The target was a bacterial glutaredoxin family protein.

Target sequence: MNQVVVYSKPDCGLCDELKAQLQRLQRVHPFEWREVNILENAVAYEKFKEEIPVVFINGKKAFKYHLDEEEFLKRLRRAR

Starting nanobody, numbered sequentially rather than by an antibody scheme: EVQLVESGGGLVQAGGSLRLSCVASGINFSGSLMAWYRQPPGNERDWVATIYGGTITYADSVKGRFTVSRDNAKNTLYLQMNSLEPEDTATYYCWDWVEIIWGQGTLVTVSS

The predicted pose of the binder on its target:
Amino acid sequence: MNQVVVYSKPDCGLCDELKAQLQRLQRVHPFEWREVNILENAVAYEKFKEEIPVVFINGKKAFKYHLDEEEFLKRLRRAR
Amino acid sequence: EVQLVESGGGLVQAGGSLRLSCVASGINFSGSLMAWYRQPPGNERDWVATIYGGTITYADSVKGRFTVSRDNAKNTLYLQMNSLEPEDTATYYCWDWVEIIWGQGTLVTVSS
Repeated sequence: MNQVVVYSKPDCGLCDELKAQLQRLQRVHPFEWREVNILENAVAYEKFKEEIPVVFINGKKAFKYHLDEEEFLKRLRRAR
Repeated sequence: EVQLVESGGGLVQAGGSLRLSCVASGINFSGSLMAWYRQPPGNERDWVATIYGGTITYADSVKGRFTVSRDNAKNTLYLQMNSLEPEDTATYYCWDWVEIIWGQGTLVTVSS
């Protein structure tokens, strides 16, 4: 099972779109995902405040701002 | 300085058990999102398990055999590995999703 983490914040339209995209994909494809709210974590805030939303798959940065569904699914298949 | 140090790896026969430790320094351990990964020889790193707060999730390949726990007083994350199989042979890494840091890894070799 792949582990996906999204770094985001409230009141972020791109973040909301990306999270909705992940929810739709998760209904059909097996993976776990979680959100880290950078406003609640100073280390994450300093690292990502100008890059959100940022997506990591199994410890590797995969996307920022937008998620390409075809490439995302391809990376999930490699990371089995 | 933030650092993760894994230990407890070694050689074990199939069916055996090992407990791995990951000692974290320089982080707020109780609130962290952490995980165990493993890298079999010649392969990519594979996710093993994740812990966030009181919730732990496991990869299907290890579910029922591996158990994650933590001791916040010791800043240590544990991976108890039971019923080991040769396919579990790998270097095991702990990972911190907040600090974006890997440990150095600890080698587990399971012989048949």

All the structures and changes in binding described here were predicted, not measured.

## Mutant 1: Leu33

As a result of putting valine in place of the binder's Leu33, predicted affinity probably decreased, so the starting design stayed. This CDR1 leucine had rested against the target's Arg34, and the mutant could not be placed reliably on the target. Valine is shorter and may not have reached as far.

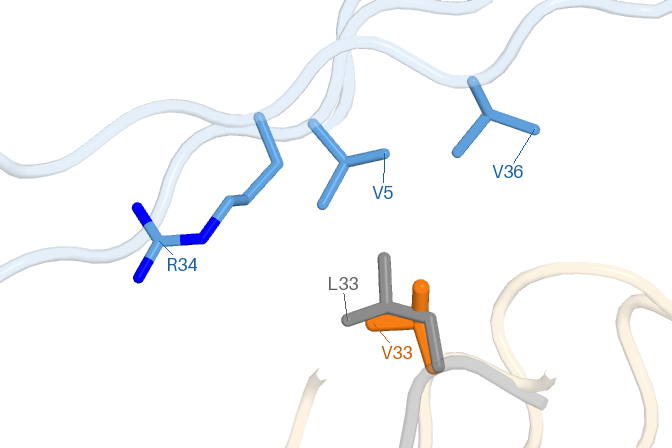
Valine in place of Leu33 near the target's Val5, Arg34 and Val36, with the old side chain gray, the new one orange and target residues blue. Only one of the repeated predictions is pictured each time, with dashes for its possible hydrogen bonds; a bond that most other predictions lack is treated as absent in the text.

## Mutant 2: Thr50

There was reason to expect that aspartate in place of Thr50 made binding weaker. The CDR2 threonine had touched the target's Gln3 and hydrogen-bonded to it. No convincing complex emerged with aspartate, whose charge may have been costly to shield from water.

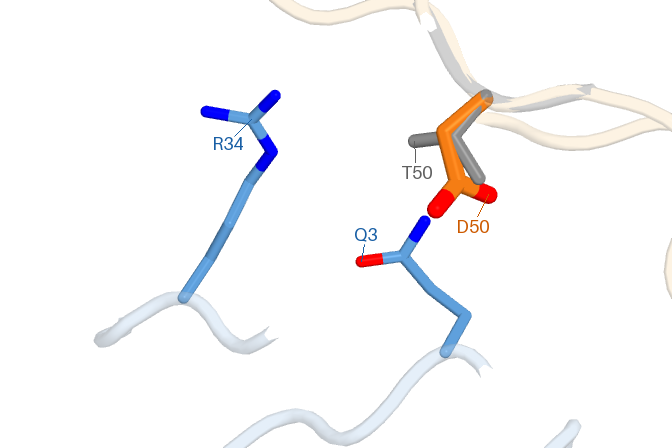
Aspartate in place of Thr50, overlaid on the earlier pose beside the target's Gln3 and Arg34.

## Mutant 3: Val98

With lysine in place of Val98, the binder was expected to bind less tightly. This CDR3 valine had only grazed the target's Asn41, Val43 and Ala44. The mutant's placement was uncertain, but a long, charged side chain may have been hard to accommodate there.

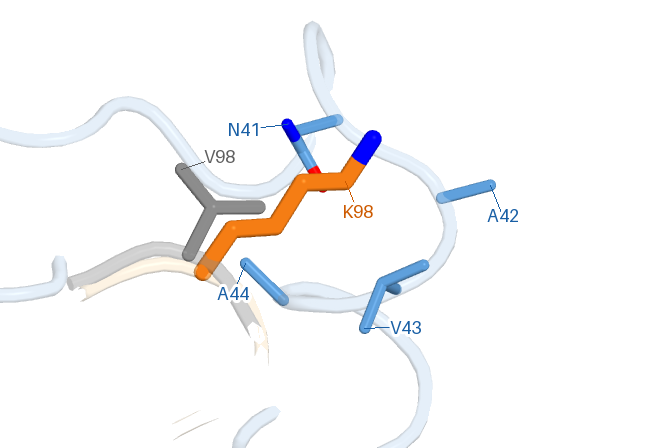
Lysine in place of Val98, overlaid on the earlier pose near the target's Asn41, Val43 and Ala44.

## Mutant 4: Ser32 and Glu99

Tyrosine in place of Ser32 and leucine in place of Glu99 resulted in a large increase in predicted affinity. This became the best design so far, and both substitutions were carried forward.

The contacts did not readily explain the gain. Position 32, in CDR1, had no stable contact before or after, and position 99, in CDR3, still only brushed the target's Val43 and Lys47. The binder's framework residue Trp102 did gain a hydrogen bond to the backbone of the target's Gly59, but neither substitution could be credited alone.

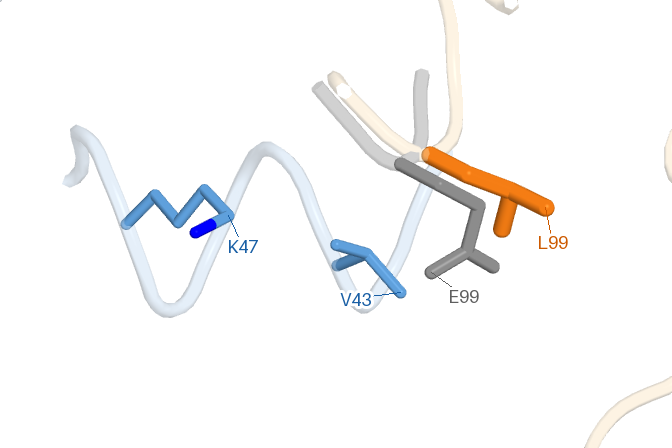
Leucine in place of Glu99, beside the target's Val43 and Lys47.

## Mutant 5: Tyr52 and Trp97

Asparagine in place of Tyr52 and threonine in place of Trp97 gave reason to expect much weaker binding than in the best design so far. Tyr52, in CDR2, had leaned on the target's Arg34. Trp97, in CDR3, had covered the target's Gln3, Val5, Phe56, Asn58 and Gly59, with a backbone hydrogen bond to Tyr7. Losing so much aromatic surface could explain why no clear binding mode remained.

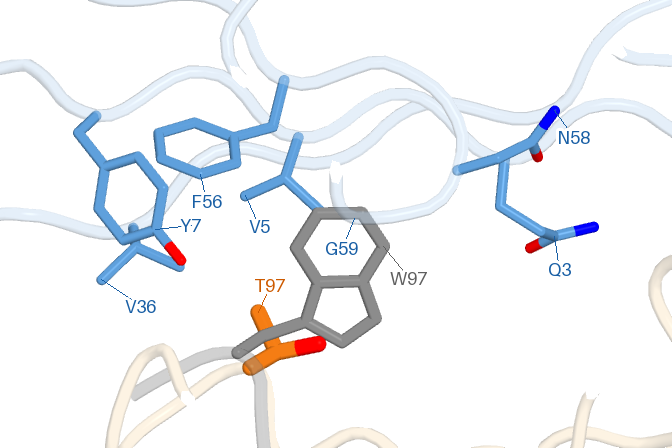
Threonine in place of Trp97, among target residues including Val5, Tyr7, Phe56 and Asn58.

## Mutant 6: Leu33, Trp97 and Ile100

With phenylalanine in place of Leu33, asparagine in place of Trp97 and lysine in place of Ile100, the binder was expected to bind far less tightly. Leu33 had met the target's Arg34, while Trp97 and its CDR3 neighbor Ile100 had shared the target's Phe56. Ile100 had also touched the target's Tyr7, Ala44, Lys47 and Phe48. Polar replacements probably suited this largely hydrophobic patch poorly, though the complex was uncertain and the individual effects could not be separated here.

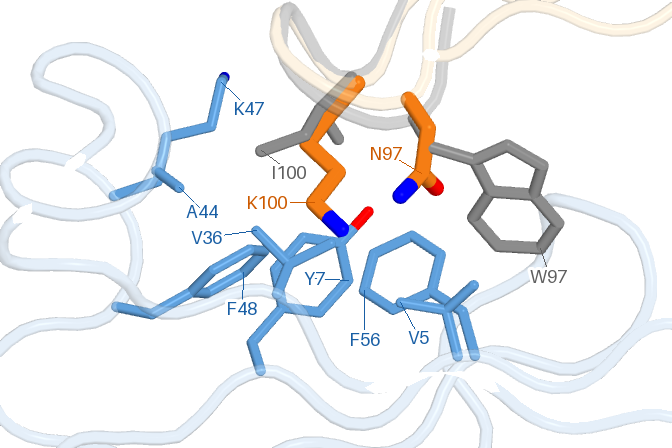
Asparagine in place of Trp97 and lysine in place of Ile100, overlaid on the earlier pose near the target's Val5, Tyr7, Phe48 and Phe56.

## Mutant 7: Ile100

As a result of putting tyrosine in place of Ile100, computed affinity fell sharply. Isoleucine had nestled among the target's Tyr7, Phe48 and Phe56, whereas the mutant had no dependable fit. Despite those aromatic neighbors, tyrosine may have been too bulky, or its hydroxyl too polar.

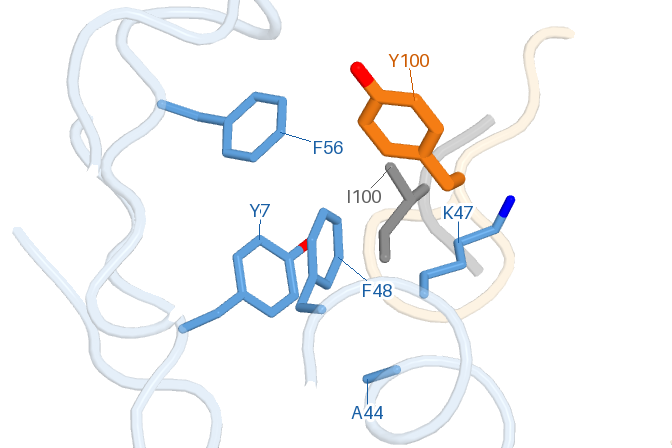
Tyrosine in place of Ile100, with the target's Tyr7, Ala44, Lys47, Phe48 and Phe56.

## Mutant 8: Trp97 and Leu99

There was reason to expect that leucine in place of Trp97 and tyrosine in place of Leu99 made binding much weaker. Leu99 had only skimmed the target's Val43 and Lys47, while Trp97 had made broad contact around the target's Val5 and Phe56. The new arrangement was unresolved. Leucine plausibly could not replace a wide, flat ring, although the tyrosine may also have contributed.

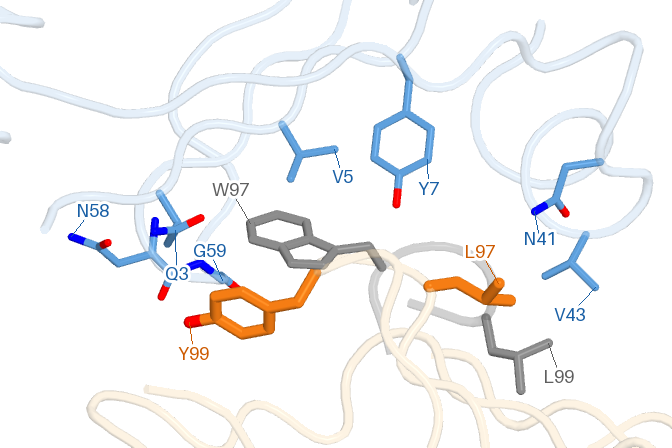
Leucine in place of Trp97 and tyrosine in place of Leu99, near the target's Val5, Tyr7, Val43 and Asn58.

## Mutant 9: Leu33

With phenylalanine in place of Leu33, this time alone, the binder was expected to bind more tightly, and it became the best design so far. Leucine had reached only the target's Arg34, but the ring also met Val5 and Val36, probably burying more hydrophobic surface on the target's strands. The setback in mutant 6 therefore likely came from its other substitutions.

Elsewhere, the binder's Val98 exchanged packing against the target's Asn41 for a backbone hydrogen bond to it, and Trp97 lost contact with the target's Gln3.

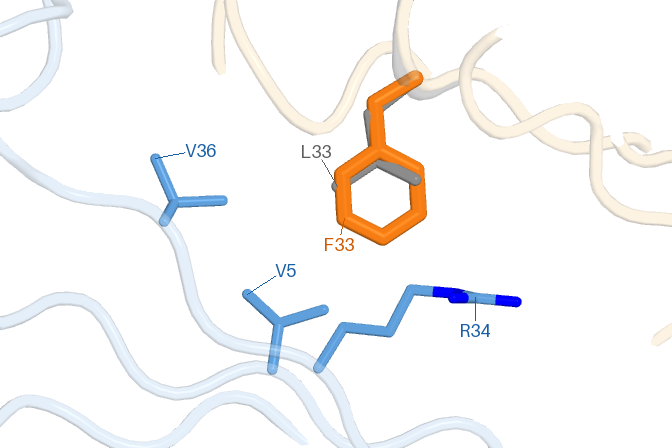
Phenylalanine in place of Leu33, with the target's Val5, Arg34 and Val36.

## Mutant 10: Asn28

When serine was put in place of Asn28, predicted affinity held about steady. Neither residue at this CDR1 position made lasting contact with the target, which probably explained the indifference. Asparagine stayed.

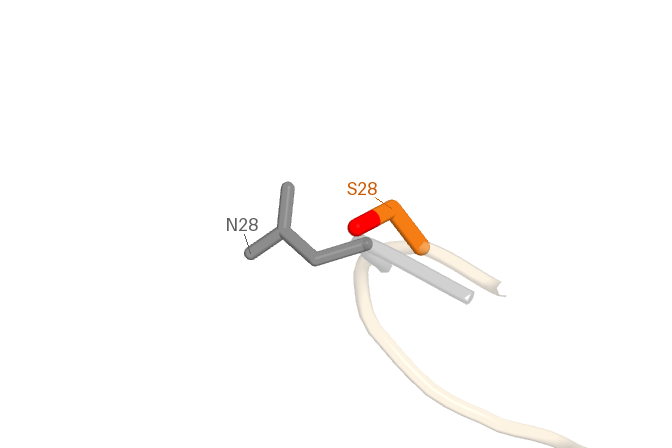
Serine in place of Asn28, with no target residue close enough to draw.

## Mutant 11: Ile100

Lysine in place of Ile100, on its own, gave reason to expect far weaker binding. Isoleucine's packing against the target's Tyr7, Phe48 and Phe56 gave way to a poorly defined complex. Lysine would presumably have brought a positive charge among those rings and close to the target's Lys47.

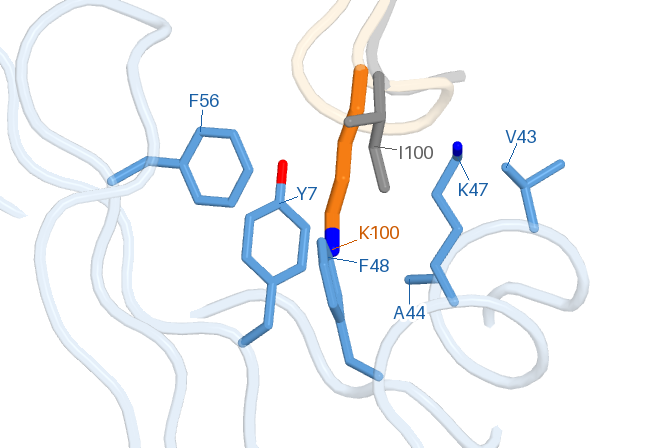
Lysine in place of Ile100, overlaid on the earlier pose near the target's Tyr7, Lys47, Phe48 and Phe56.

## Mutant 12: Phe29, Val98 and Leu99

With serine in place of Phe29, isoleucine in place of Val98 and glutamate in place of Leu99, the binder was expected to bind more tightly. This became the best design so far.

In CDR1, Phe29 had made no stable contact, whereas serine lightly touched the target's Val43. The larger Ile98 packed against the target's Val36 and Val43, replacing valine's backbone hydrogen bond to Asn41. Leu99 had just grazed the target's Val43, and the restored glutamate formed a backbone hydrogen bond to the target's Lys47. Any of these could have helped, and glutamate's return suggested that leucine was not essential.

Meanwhile, the binder's Ile100 lost contact with the target's Ala44.

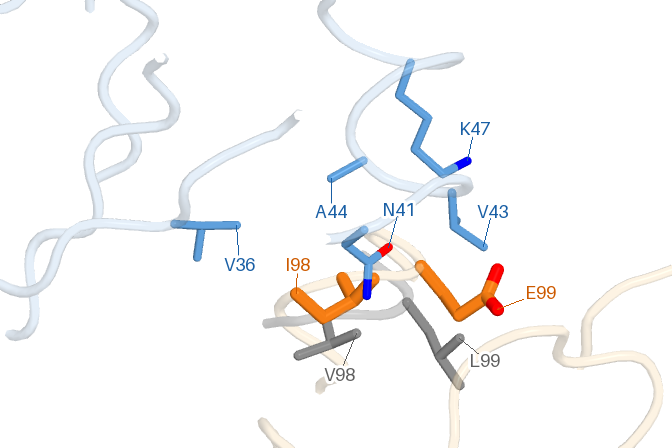
Isoleucine in place of Val98 and glutamate in place of Leu99, near the target's Val36, Asn41, Val43 and Lys47.

## Mutant 13: Asn28 and Phe33

Aspartate in place of Asn28 and leucine in place of Phe33 resulted in lower predicted affinity. Position 28 brushed the target's Val43 either way, but position 33 lost the target's Val5 and Val36, keeping only Arg34. The binder's Trp95 also lost the target's Phe56, while Trp97 regained the target's Gln3. Given mutant 9, removing the ring was the likelier cause.

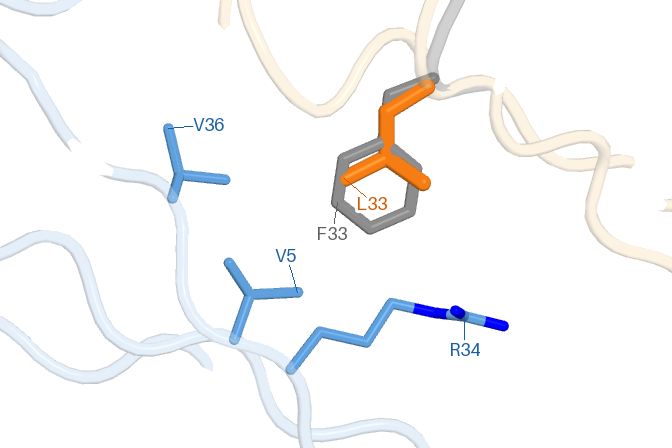
Leucine in place of Phe33, with the target's Val5, Arg34 and Val36.

## Mutant 14: Asn28 and Tyr52

There was reason to expect that tyrosine in place of Asn28 and phenylalanine in place of Tyr52 made binding weaker. Position 28 lost its light touch on the target's Val43. Position 52 extended its contact from the target's Arg34 to Val5, Glu35 and Val36, but the binder's Phe33 lost its hold on that same patch. The rings may have competed for one site.

Additional contacts apparently did not compensate: the binder's Thr57 hydrogen-bonded to the target's Arg34, and Trp97 and Ile98 met the target's Gln3 and Asn41, respectively.

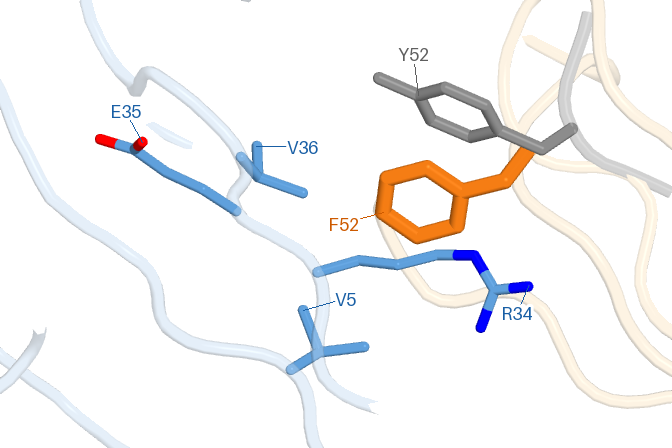
Phenylalanine in place of Tyr52, with the target's Val5, Arg34, Glu35 and Val36.

## Mutant 15: Tyr32, Phe33 and Tyr52

With phenylalanine in place of Tyr32, valine in place of Phe33 and threonine in place of Tyr52, the binder was expected to bind far less tightly. Tyr32 had scarcely reached the target's Asn41, but Phe33 and Tyr52 had together covered the target's Val5, Arg34 and Val36. No trustworthy pose remained, perhaps because short, branched side chains could not span that surface.

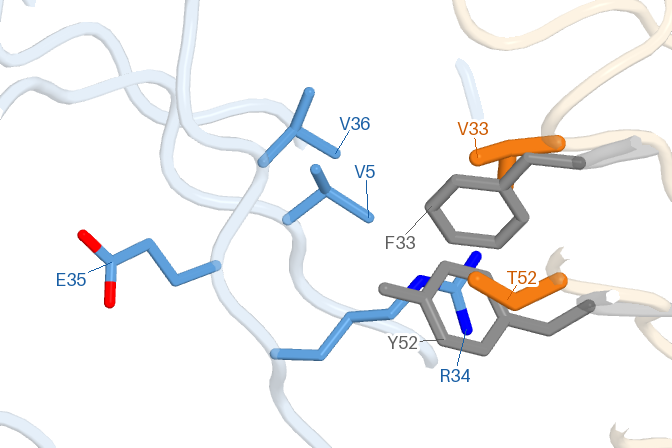
Valine in place of Phe33 and threonine in place of Tyr52, with the target's Val5, Arg34, Glu35 and Val36.

## Mutant 16: Ile98 and Ile100

As a result of putting aspartate in place of Ile98 and glutamate in place of Ile100, predicted affinity dropped steeply. Ile98 had lain against the target's Val36 and Val43, and Ile100 against the target's Tyr7, Lys47, Phe48 and Phe56. The mutant's position was unclear, but the cost of burying acidic groups probably outweighed any attraction to Lys47.

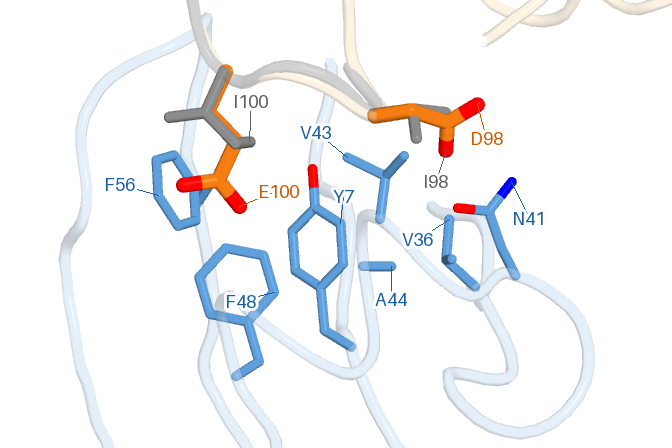
Aspartate in place of Ile98 and glutamate in place of Ile100, overlaid on the earlier pose near the target's Tyr7, Val36, Val43, Phe48 and Phe56.

## What the predictions favored

Mutant 12 was the best overall, with far stronger predicted binding than the starting nanobody. It differed from the start by Ser29, Tyr32, Phe33 and Ile98.

Final sequence: EVQLVESGGGLVQAGGSLRLSCVASGINSSGYFMAWYRQPPGNERDWVATIYGGTITYADSVKGRFTVSRDNAKNTLYLQMNSLEPEDTATYYCWDWIEIIWGQGTLVTVSS

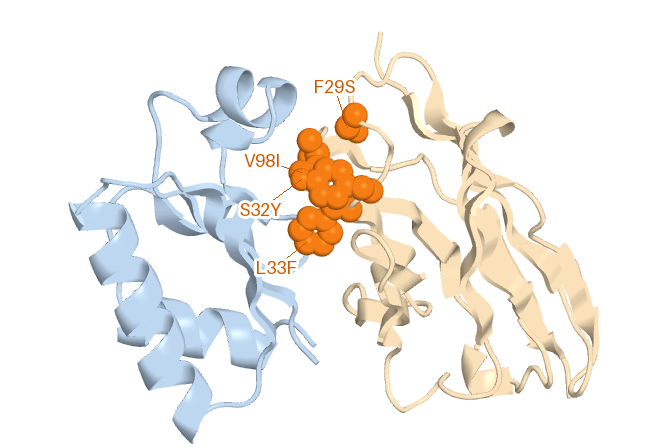
The whole final complex, with the target pale blue, the binder pale orange and side chains that differ from the start as orange spheres.

The predictions favored a hydrophobic CDR3 with well-matched shapes: a broad tryptophan at 97 over the target's Val5 and Phe56, and a compact isoleucine at 100 among the target's Tyr7, Phe48 and Phe56. Position 98 suited a branched nonpolar residue near the target's Val36 and Val43. Outside CDR3, phenylalanine at 33 did best against the target's Val5, Arg34 and Val36, with Tyr52 alongside.

The binder's Tyr37, Trp47, Trp95 and Trp102 completed the interface but were never varied. Ser29 and Tyr32 made little contact and arrived with other substitutions, so their own value remained unclear. Position 99 accommodated either leucine or glutamate.

The changes to avoid, according to the predictions, were smaller side chains at 33, charge at 98 or 100, tyrosine at 100 and aspartate at 50. Every mutant that replaced Tyr52 or Trp97 also fared worse, although neither was changed alone. Overall, the modelled target preferred aromatic rings across its strands and branched nonpolar side chains where those strands met the neighboring helix.